A nanobody against an EthD domain-containing protein

The starting design is a 113-residue nanobody that rests against helical and loop residues of an EthD domain-containing protein from Pseudomonadota, mainly through CDR1 and CDR2. All structures and changes in binding described here come from computation, not experiment. Numbering is sequential along each chain, with no antibody scheme applied.

Target sequence: MLKMTMLVRRLPSLDHDEFDRYWREAHGPLVTRLALPLRIRRYVQTTVDAGDPVQDALRQARGTLAVDFDGLGELWWDSLDDYRAVRSTPEGLAAVAEVTADERRFVDLSRSCLWFGIERPMIG

Starting nanobody: DVQLQASGGGSVQAGGSLRLSCVASQNVDSLNDMGWYRQVPGSQRERVALIIGRITFYAGSVEGRFTISRDNAKNSIYLQMNNLKPEDSAVYYCRAYKGEDYWGQGTQVTVSS

Predicted complex (target, then binder):
């Protein structure tokens, strides 16, 4: 399956909880409603919990950078061909336009990134 | 370019109500978000309310008393302000975001004891 991961940073006008609420309550249901014309097989939102002391201790023990993003969006398609086929129909084009317009309401795209990946199951 | 015109300010006694209006030069449904800010002299503007699509957010000091709403047919947002307190006295500004910030001119709200 094709997987797309998006590292998401919120618009400057929002705090993290406001970003998370809009993502969960408005954007998530929109993507879910449009999943068929978008050919999405799975969609997962993972928000950052910046207040967990166990997480803070782990970060310090491993010497990693502090988290400076708000979450990850993960989407799956059967294949790259299925992803491309979305744009071959009027319904698919309209769905893409609607989701991308809504994304601009809460995501700072200039400070976010996305990539396609291939999952390599190591456990499970 | 988005132009915003705020109105509806005035003087009212504590416990009273006012409704602010903000008319946009573009369809308000096409804007990323809109909101109301307020400023007292010598302080920074503070966000009072924000609307993004159908989701609303409020400053803690006004939650339960103020309601932001949108009317797409009139290209407007509103701020219904109930149970007004002297601390709510400020110049109120509407704001829109579409790639950058756009601000309306302020409308004065004065709440007397």
């Amino acid at each position: 399956m094709l997987k797309m991961t998006m590292l998401v940073r919120r618009l400057p006008s929002l705090d993290h909880d406001e970003f998370d609420r809009y993502w969960r309550e408005a954007h998530g249901p929109l993507v879910t409603r449009l999943a068929l014309p978008l050919r999405i097989r799975r969609y997962v939102q993972t928000t950052v919990d910046a207040g967990d002391p166990v997480q803070d201790a782990l970060r310090q023990a491993r010497g990693t950078l502090a988290v400076d993003f708000d979450g990850l969006g993960e989407l799956w398609w059967d294949s790259l061909d299925d992803y491309r086929a979305v744009r071959s129909t009027p319904e698919g084009l309209a769905a893409v336009a609607e989701v991308t317009a809504d994304e601009r309401r809460f995501v700072d795209l200039s400070r976010s990134c996305l990539w396609f990946g291939i999952e390599r199951p190591m456990i499970g | 370019d988005v132009q915003l015109q705020a109105s509806g300010g005035g003087s009212v006694q504590a416990g009273g109500s006012l409704r602010l209006s903000c008319v946009a030069s573009q369809n308000v449904d096409s804007l990323n978000d809109m909101g109301w800010y307020r400023q007292v002299p010598g302080s920074q503007r503070e966000r009072v309310a924000l609307i993004i699509g159908r989701i609303t957010f409020y400053a803690g000091s006004v939650e339960g008393r103020f309601t932001i709403s949108r009317d797409n047919a009139k290209n407007s947002i509103y701020l219904q302000m109930n149970n007004l307190k002297p601390e709510d006295s400020a110049v109120y500004y509407c704001r829109a975001y579409k790639g950058e910030d756009y601000w309306g001119q302020g409308t004065q709200v004065t709440v007397s004891s």

In CDR2, Ile52 lies against the target's Leu14, Tyr22 and Arg105, Ile55 against Arg21, Tyr22 and Ala26, and Phe57 against Glu18 and Arg21. The binder's Thr56 hydrogen bonds through its backbone to Arg21, and Arg54 bonds to the target's Glu25 backbone. In CDR1, the Asp29 backbone bonds to the target's Arg105, and Asn32 to its Arg104 backbone.

Framework Arg47 forms a salt bridge with the target's Glu18 and a hydrogen bond to its Ser13 backbone, while framework Arg70 sits near the like-charged Arg105. Tyr97 of CDR3 rests on the target's Leu11. Every edit is to the binder, and each mutant is built on and compared with the reference, the best design so far.

Leu50Phe, in CDR2, is predicted to bind far worse. The leucine only grazes the target's Leu14, and with phenylalanine the complex has no reliable pose. A rigid ring may fit poorly here, though so slight a contact says little about the cause. Leu50 stays.

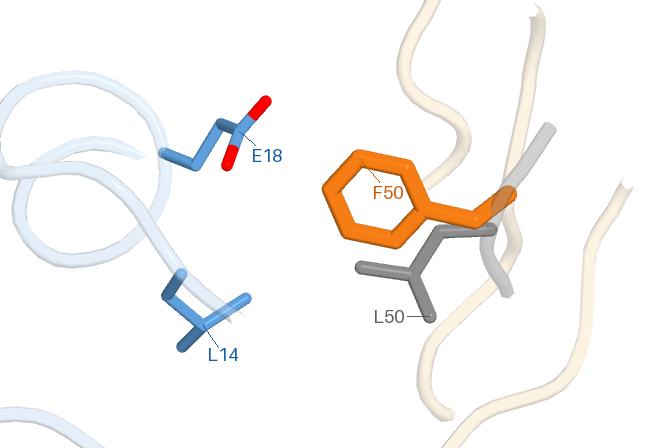
Leu50Phe beside the target's Leu14 and Glu18, with the old side chain in gray, the new one in orange and target residues in blue. In every panel, a dashed line is a polar contact in that particular model; some don't hold up in repeat predictions, and the text doesn't count them.

Ile55Tyr underperforms badly in silico and is dropped. Isoleucine offers a compact nonpolar surface to the target's Arg21, Tyr22 and Ala26, whereas the tyrosine mutant cannot be placed with confidence. A ring tipped with a polar hydroxyl may be hard to accommodate there.

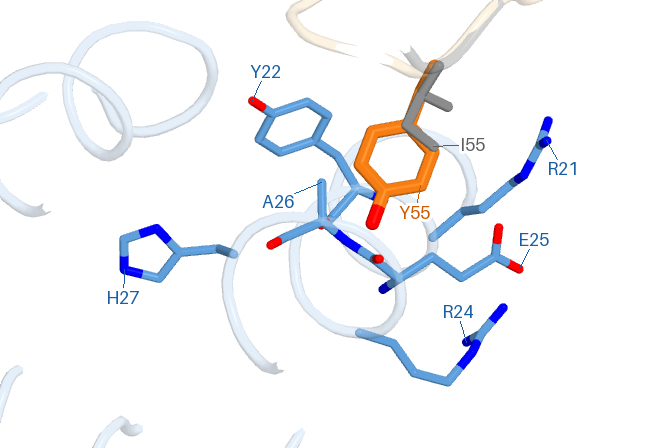
Ile55Tyr overlaid on the reference pose, near the target's Arg21, Tyr22, Glu25 and Ala26.

Asp29Glu with Asp33Asn, both in CDR1, is predicted to strengthen binding. Asp33 only brushes the target's Leu11, Ser13 and Arg105, but Asn33 hydrogen bonds to the Arg105 backbone. Glu29 gives up its predecessor's backbone bond to Arg105, and the binder's Arg95 gains a bond to Ser13. An amide can donate a hydrogen bond where a carboxylate cannot, which may explain the gain, although this mutant does not separate the edits. It becomes the reference.

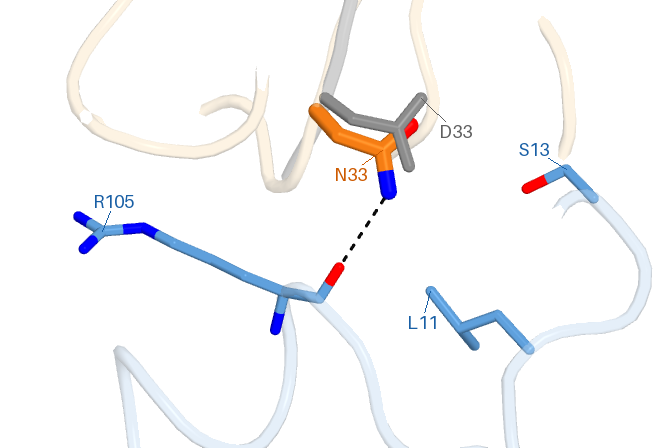
Asp33Asn with the target's Leu11, Ser13 and Arg105.

Together, Asn32Asp, Asn33Leu and Phe57Glu are expected to hurt severely, and none is kept. No dependable pose emerges. In the reference, Asn32 lies against the target's Arg104 and Arg105. Leucine cannot make the side-chain hydrogen bonds of Asn33, and Glu57 puts an acid where a ring covered the target's Glu18 and Arg21. Either is a plausible cause.

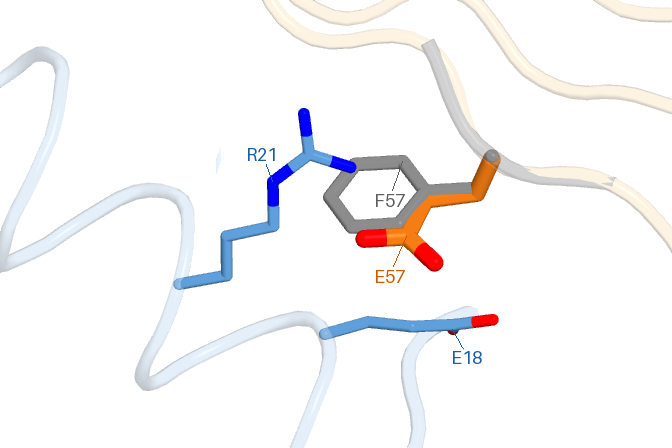
Phe57Glu superimposed on the reference pose, beside the target's Glu18 and Arg21.

Asn32Asp, Thr56Asp and Arg95Asn leave predicted binding about the same, so the reference stands. Asp32 still lies against the target's Arg104 and Arg105, and Asp56 keeps the bond to Arg21, which needs only its backbone. Shortening CDR3's Arg95 loses the Ser13 bond, while Ile55 picks up contact with the target's Glu25. Asp32 is tolerated here, which points to the other two edits in the previous mutant.

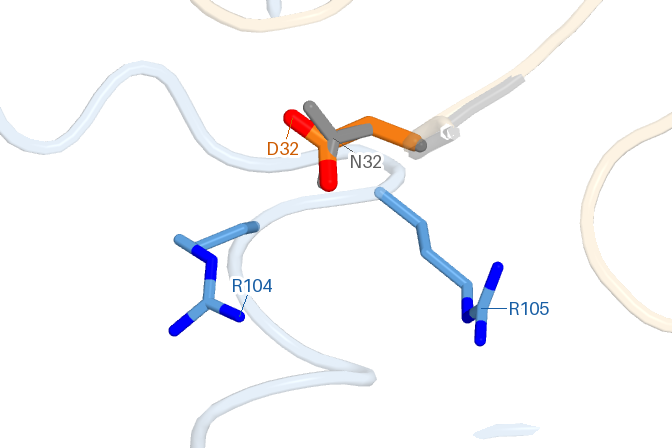
Asn32Asp next to the target's Arg104 and Arg105.

Phe57Arg with Tyr97Phe is predicted to weaken binding sharply and is set aside. The pose becomes uncertain. Arginine could pair with the target's Glu18, but it also replaces a flat ring with a positive charge near Arg21. Phe97 removes the hydroxyl from the ring that rests on Leu11, and the two effects cannot be told apart.

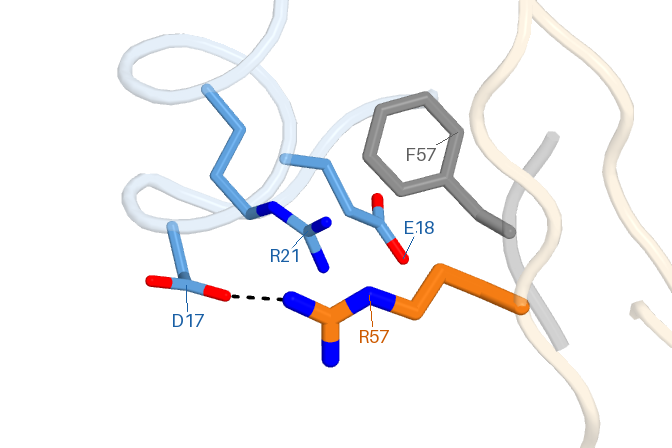
Phe57Arg with the target's Asp17, Glu18 and Arg21.

The mutant carrying Asn33Ile, Thr56Arg and Phe57Trp is predicted to bind much worse and is also discarded. It yields no trustworthy pose. Isoleucine removes the amide that bonds to the target's Arg105 backbone, Arg56 brings positive charge toward Arg21, and tryptophan enlarges the ring over Glu18. Any of these could contribute.

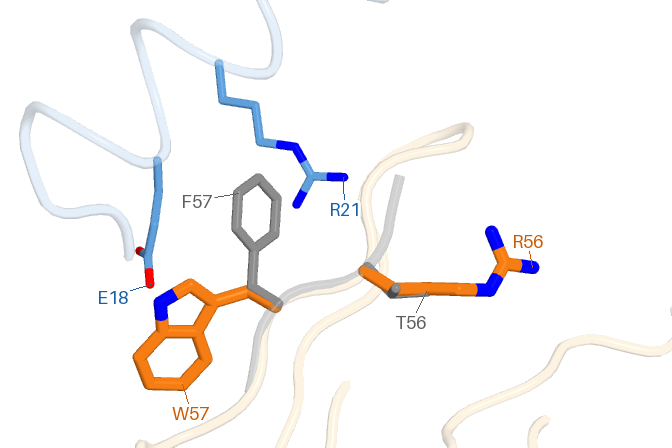
Phe57Trp and Thr56Arg laid over the reference pose, near the target's Glu18 and Arg21.

Ile55Phe performs about as well as the reference in silico and is not adopted. The ring keeps isoleucine's contacts with the target's Arg21, Tyr22 and Ala26 and adds Glu25. The binder's Leu50 now meets Ser13 and Leu14, and Phe57 meets Leu14, but both Thr56 and Phe57 lose their contact with Arg21. These shifts appear to cancel. Since a plain ring fits, the hydroxyl is the likelier problem with Tyr55.

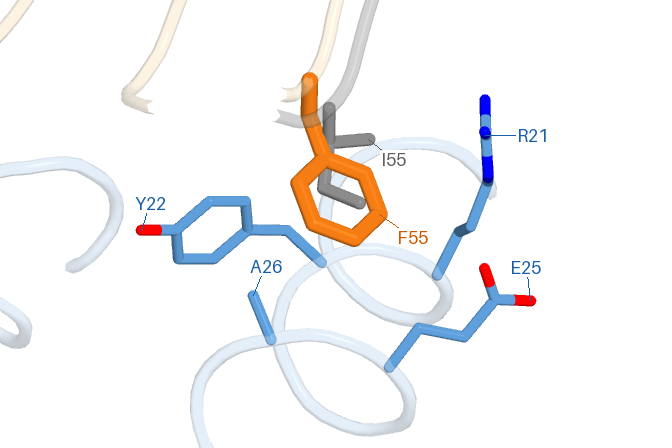
Ile55Phe against the target's Arg21, Tyr22, Glu25 and Ala26.

Asn32Gly with Ile52Tyr underperforms by a wide margin in silico and goes no further. The complex has no convincing pose. Ile52 touches the target's Leu14, Tyr22 and Arg105 at once, so a larger side chain may crowd that junction. Glycine also removes the side chain lying against Arg104 and Arg105.

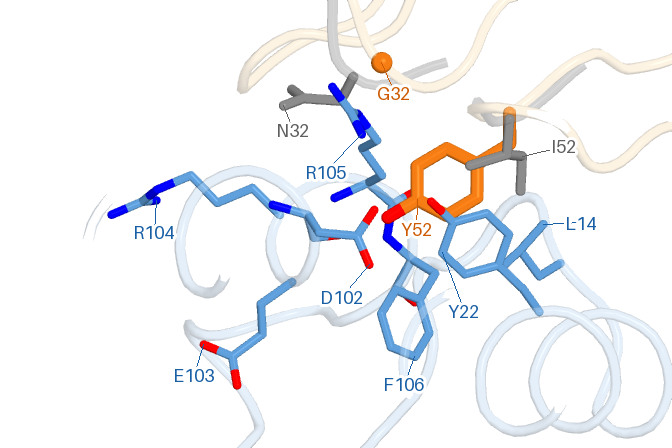
Ile52Tyr and Asn32Gly overlaid on the reference pose, with target residues including Leu14, Tyr22, Arg104 and Arg105.

Phe57Tyr is predicted to bind better. The ring stays against the target's Glu18 and no longer rests on Arg21, while the residue gains a hydrogen bond to the Glu18 backbone. The added hydroxyl is the only chemical difference, so it probably helps by finding a polar partner while the ring keeps packing. Tyr57 enters the reference.

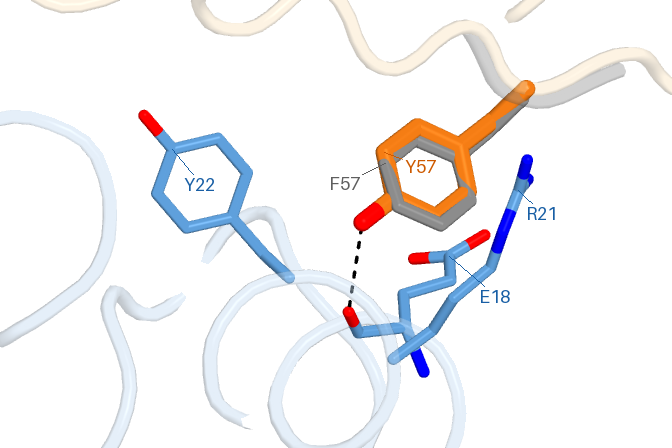
Phe57Tyr beside the target's Glu18, Arg21 and Tyr22.

Asn33Asp with Tyr57Thr is expected to hurt greatly, and the reference is unchanged. No reliable pose remains. Aspartate cannot donate the bond that Asn33 makes to the target's Arg105 backbone, and threonine is probably too short to replace tyrosine's packing and bonding at Glu18.

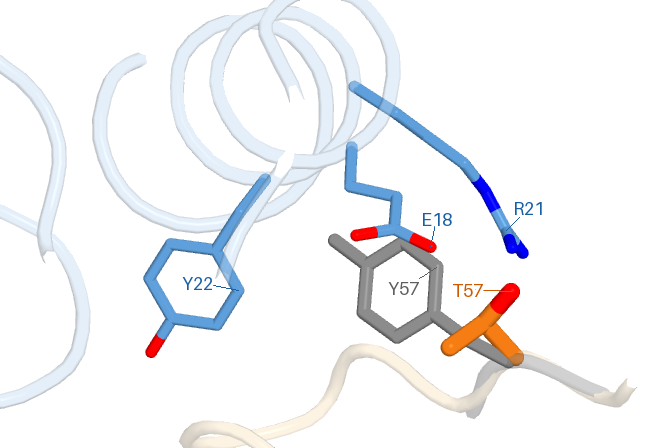
Tyr57Thr superimposed on the reference pose, near the target's Glu18, Arg21 and Tyr22.

Leu50Met, Thr56Ala and Tyr97Trp together are predicted to weaken binding substantially and are not kept. Met50 makes fuller contact with the target's Leu14, Ala56 retains the backbone bond to Arg21, and Trp97 covers Pro12 as well as Leu11. The only contact lost is between the binder's Asn32 and the target's Arg104, which hardly explains so large a drop. Added contact need not mean better predicted binding.

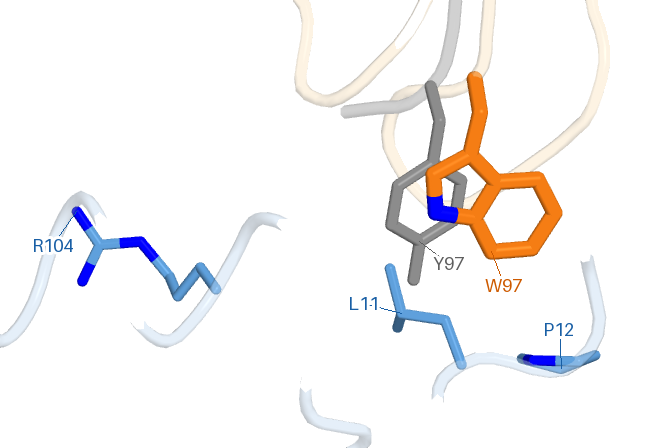
Tyr97Trp with the target's Leu11, Pro12 and Arg104.

Asn32His, Leu50Gly and Arg95Glu give a mutant predicted to bind far worse, so it is dropped. It cannot be positioned reliably. Histidine brings a ring up to the target's Arg104 and Arg105, glycine removes the side chain near Leu14, and glutamate reverses a charge that now only skims Ser13. The contacts single out no cause.

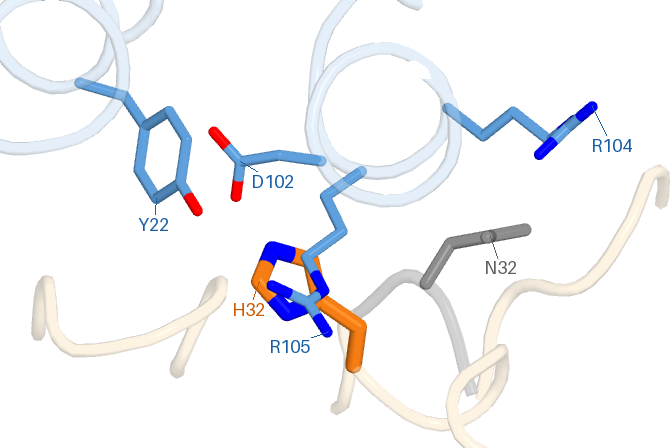
Asn32His laid over the reference pose, near the target's Tyr22, Asp102, Arg104 and Arg105.

Glu29Asp, which restores the starting residue, makes no appreciable difference to predicted binding. In this background both acids bond to the target's Arg105 through their own backbone, so side-chain length seems unimportant. This suggests that Asp33Asn supplied the earlier CDR1 gain. The reference keeps Glu29.

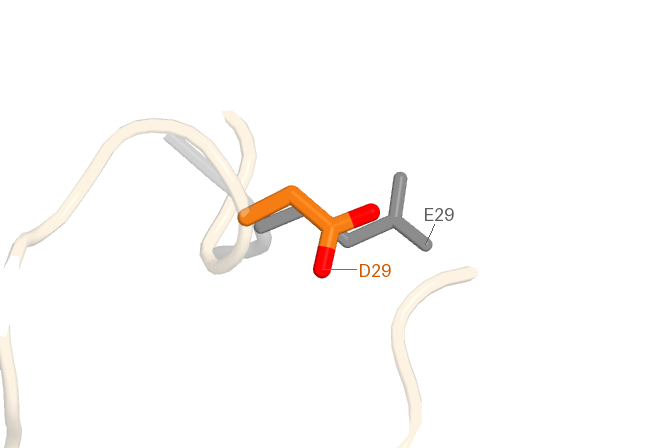
Glu29Asp, with no target residue close enough to be drawn.

The CDR1 mutant Glu29Gln, Asn32Arg and Asn33Gln outperforms the reference in silico and replaces it. Gln33 keeps the bond to the target's Arg105 backbone and adds one to Ser13, plausibly because the longer amide reaches both. Arg32 still lies against Arg104 and Arg105, despite bringing like charge near Arg104. Gln29 loses the backbone bond and only brushes Arg105. The extra bond at position 33 is an appealing explanation, but no edit is isolated.

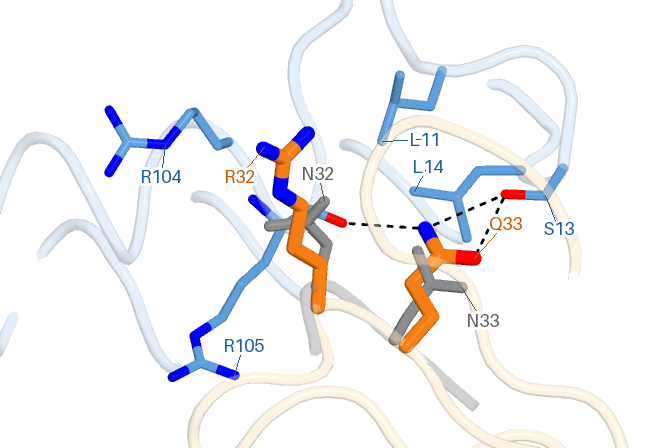
Asn32Arg and Asn33Gln among the target's Leu11, Ser13, Leu14, Arg104 and Arg105.

Gly53Pro with Ile55Asp is expected to hurt heavily and is not carried forward. No credible pose is found. Gly53 makes only slight contact with the target's Tyr22 and Arg105, but proline could distort the CDR2 backbone. Aspartate puts a charge where isoleucine gives nonpolar contact with Arg21, Tyr22 and Ala26.

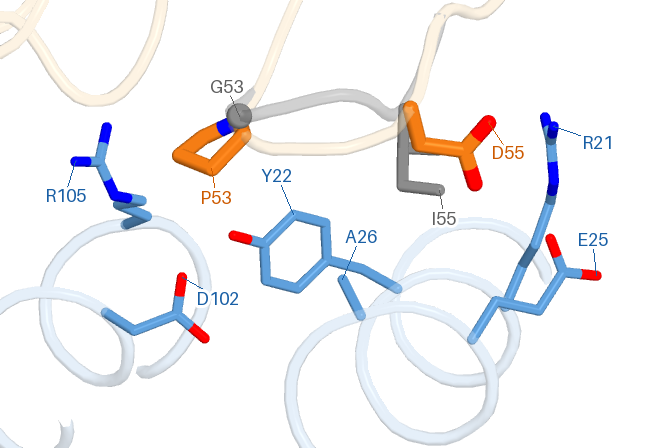
Ile55Asp and Gly53Pro overlaid on the reference pose, with target residues including Arg21, Tyr22, Ala26 and Arg105.

The best design overall differs from the start by Asp29Gln, Asn32Arg, Asp33Gln and Phe57Tyr. It is predicted to bind far better than the starting nanobody, and its interface is modelled with confidence.

Final nanobody: DVQLQASGGGSVQAGGSLRLSCVASQNVQSLRQMGWYRQVPGSQRERVALIIGRITYYAGSVEGRFTISRDNAKNSIYLQMNNLKPEDSAVYYCRAYKGEDYWGQGTQVTVSS

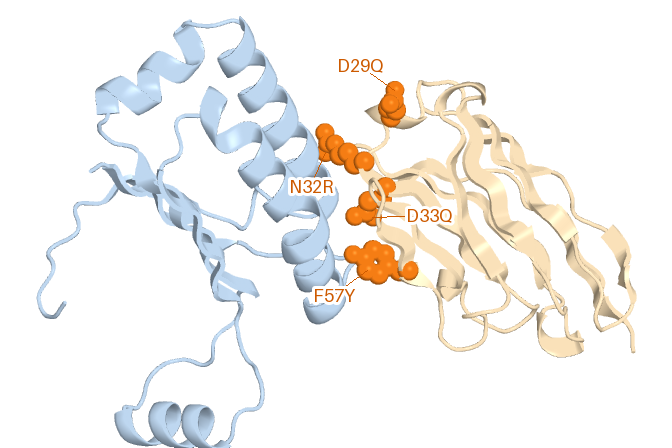
The whole final complex, with the target in pale blue, the binder in pale orange and side chains that differ from the start as orange spheres.

The predictions favor a nonpolar center surrounded by hydrogen bonds to the target's backbone. Binder positions 52 and 55 cover the target's Leu14, Arg21, Tyr22, Ala26 and Arg105, and isoleucine suits both, with phenylalanine tolerated at 55. Position 57 does best with tyrosine, which packs and bonds at Glu18. Position 33 favors a neutral amide that reaches the Arg105 backbone, with glutamine also reaching Ser13. Arg47 against Ser13 and Glu18, and Tyr97 on Leu11, persist in the final interface, though Arg47 is never varied.

Binder positions 29 and 56 interact mainly through their backbones and appear more permissive, and position 32 accepts either charge in the combinations tried. The clearest edits to avoid are phenylalanine at 50 and tyrosine at 55, each predicted to weaken binding greatly on its own. On weaker evidence from combined edits, the predictions also disfavor tyrosine at 52, proline at 53, an acid at 55, an acidic or nonpolar residue at 33, and charged, short or larger replacements for the ring at 57.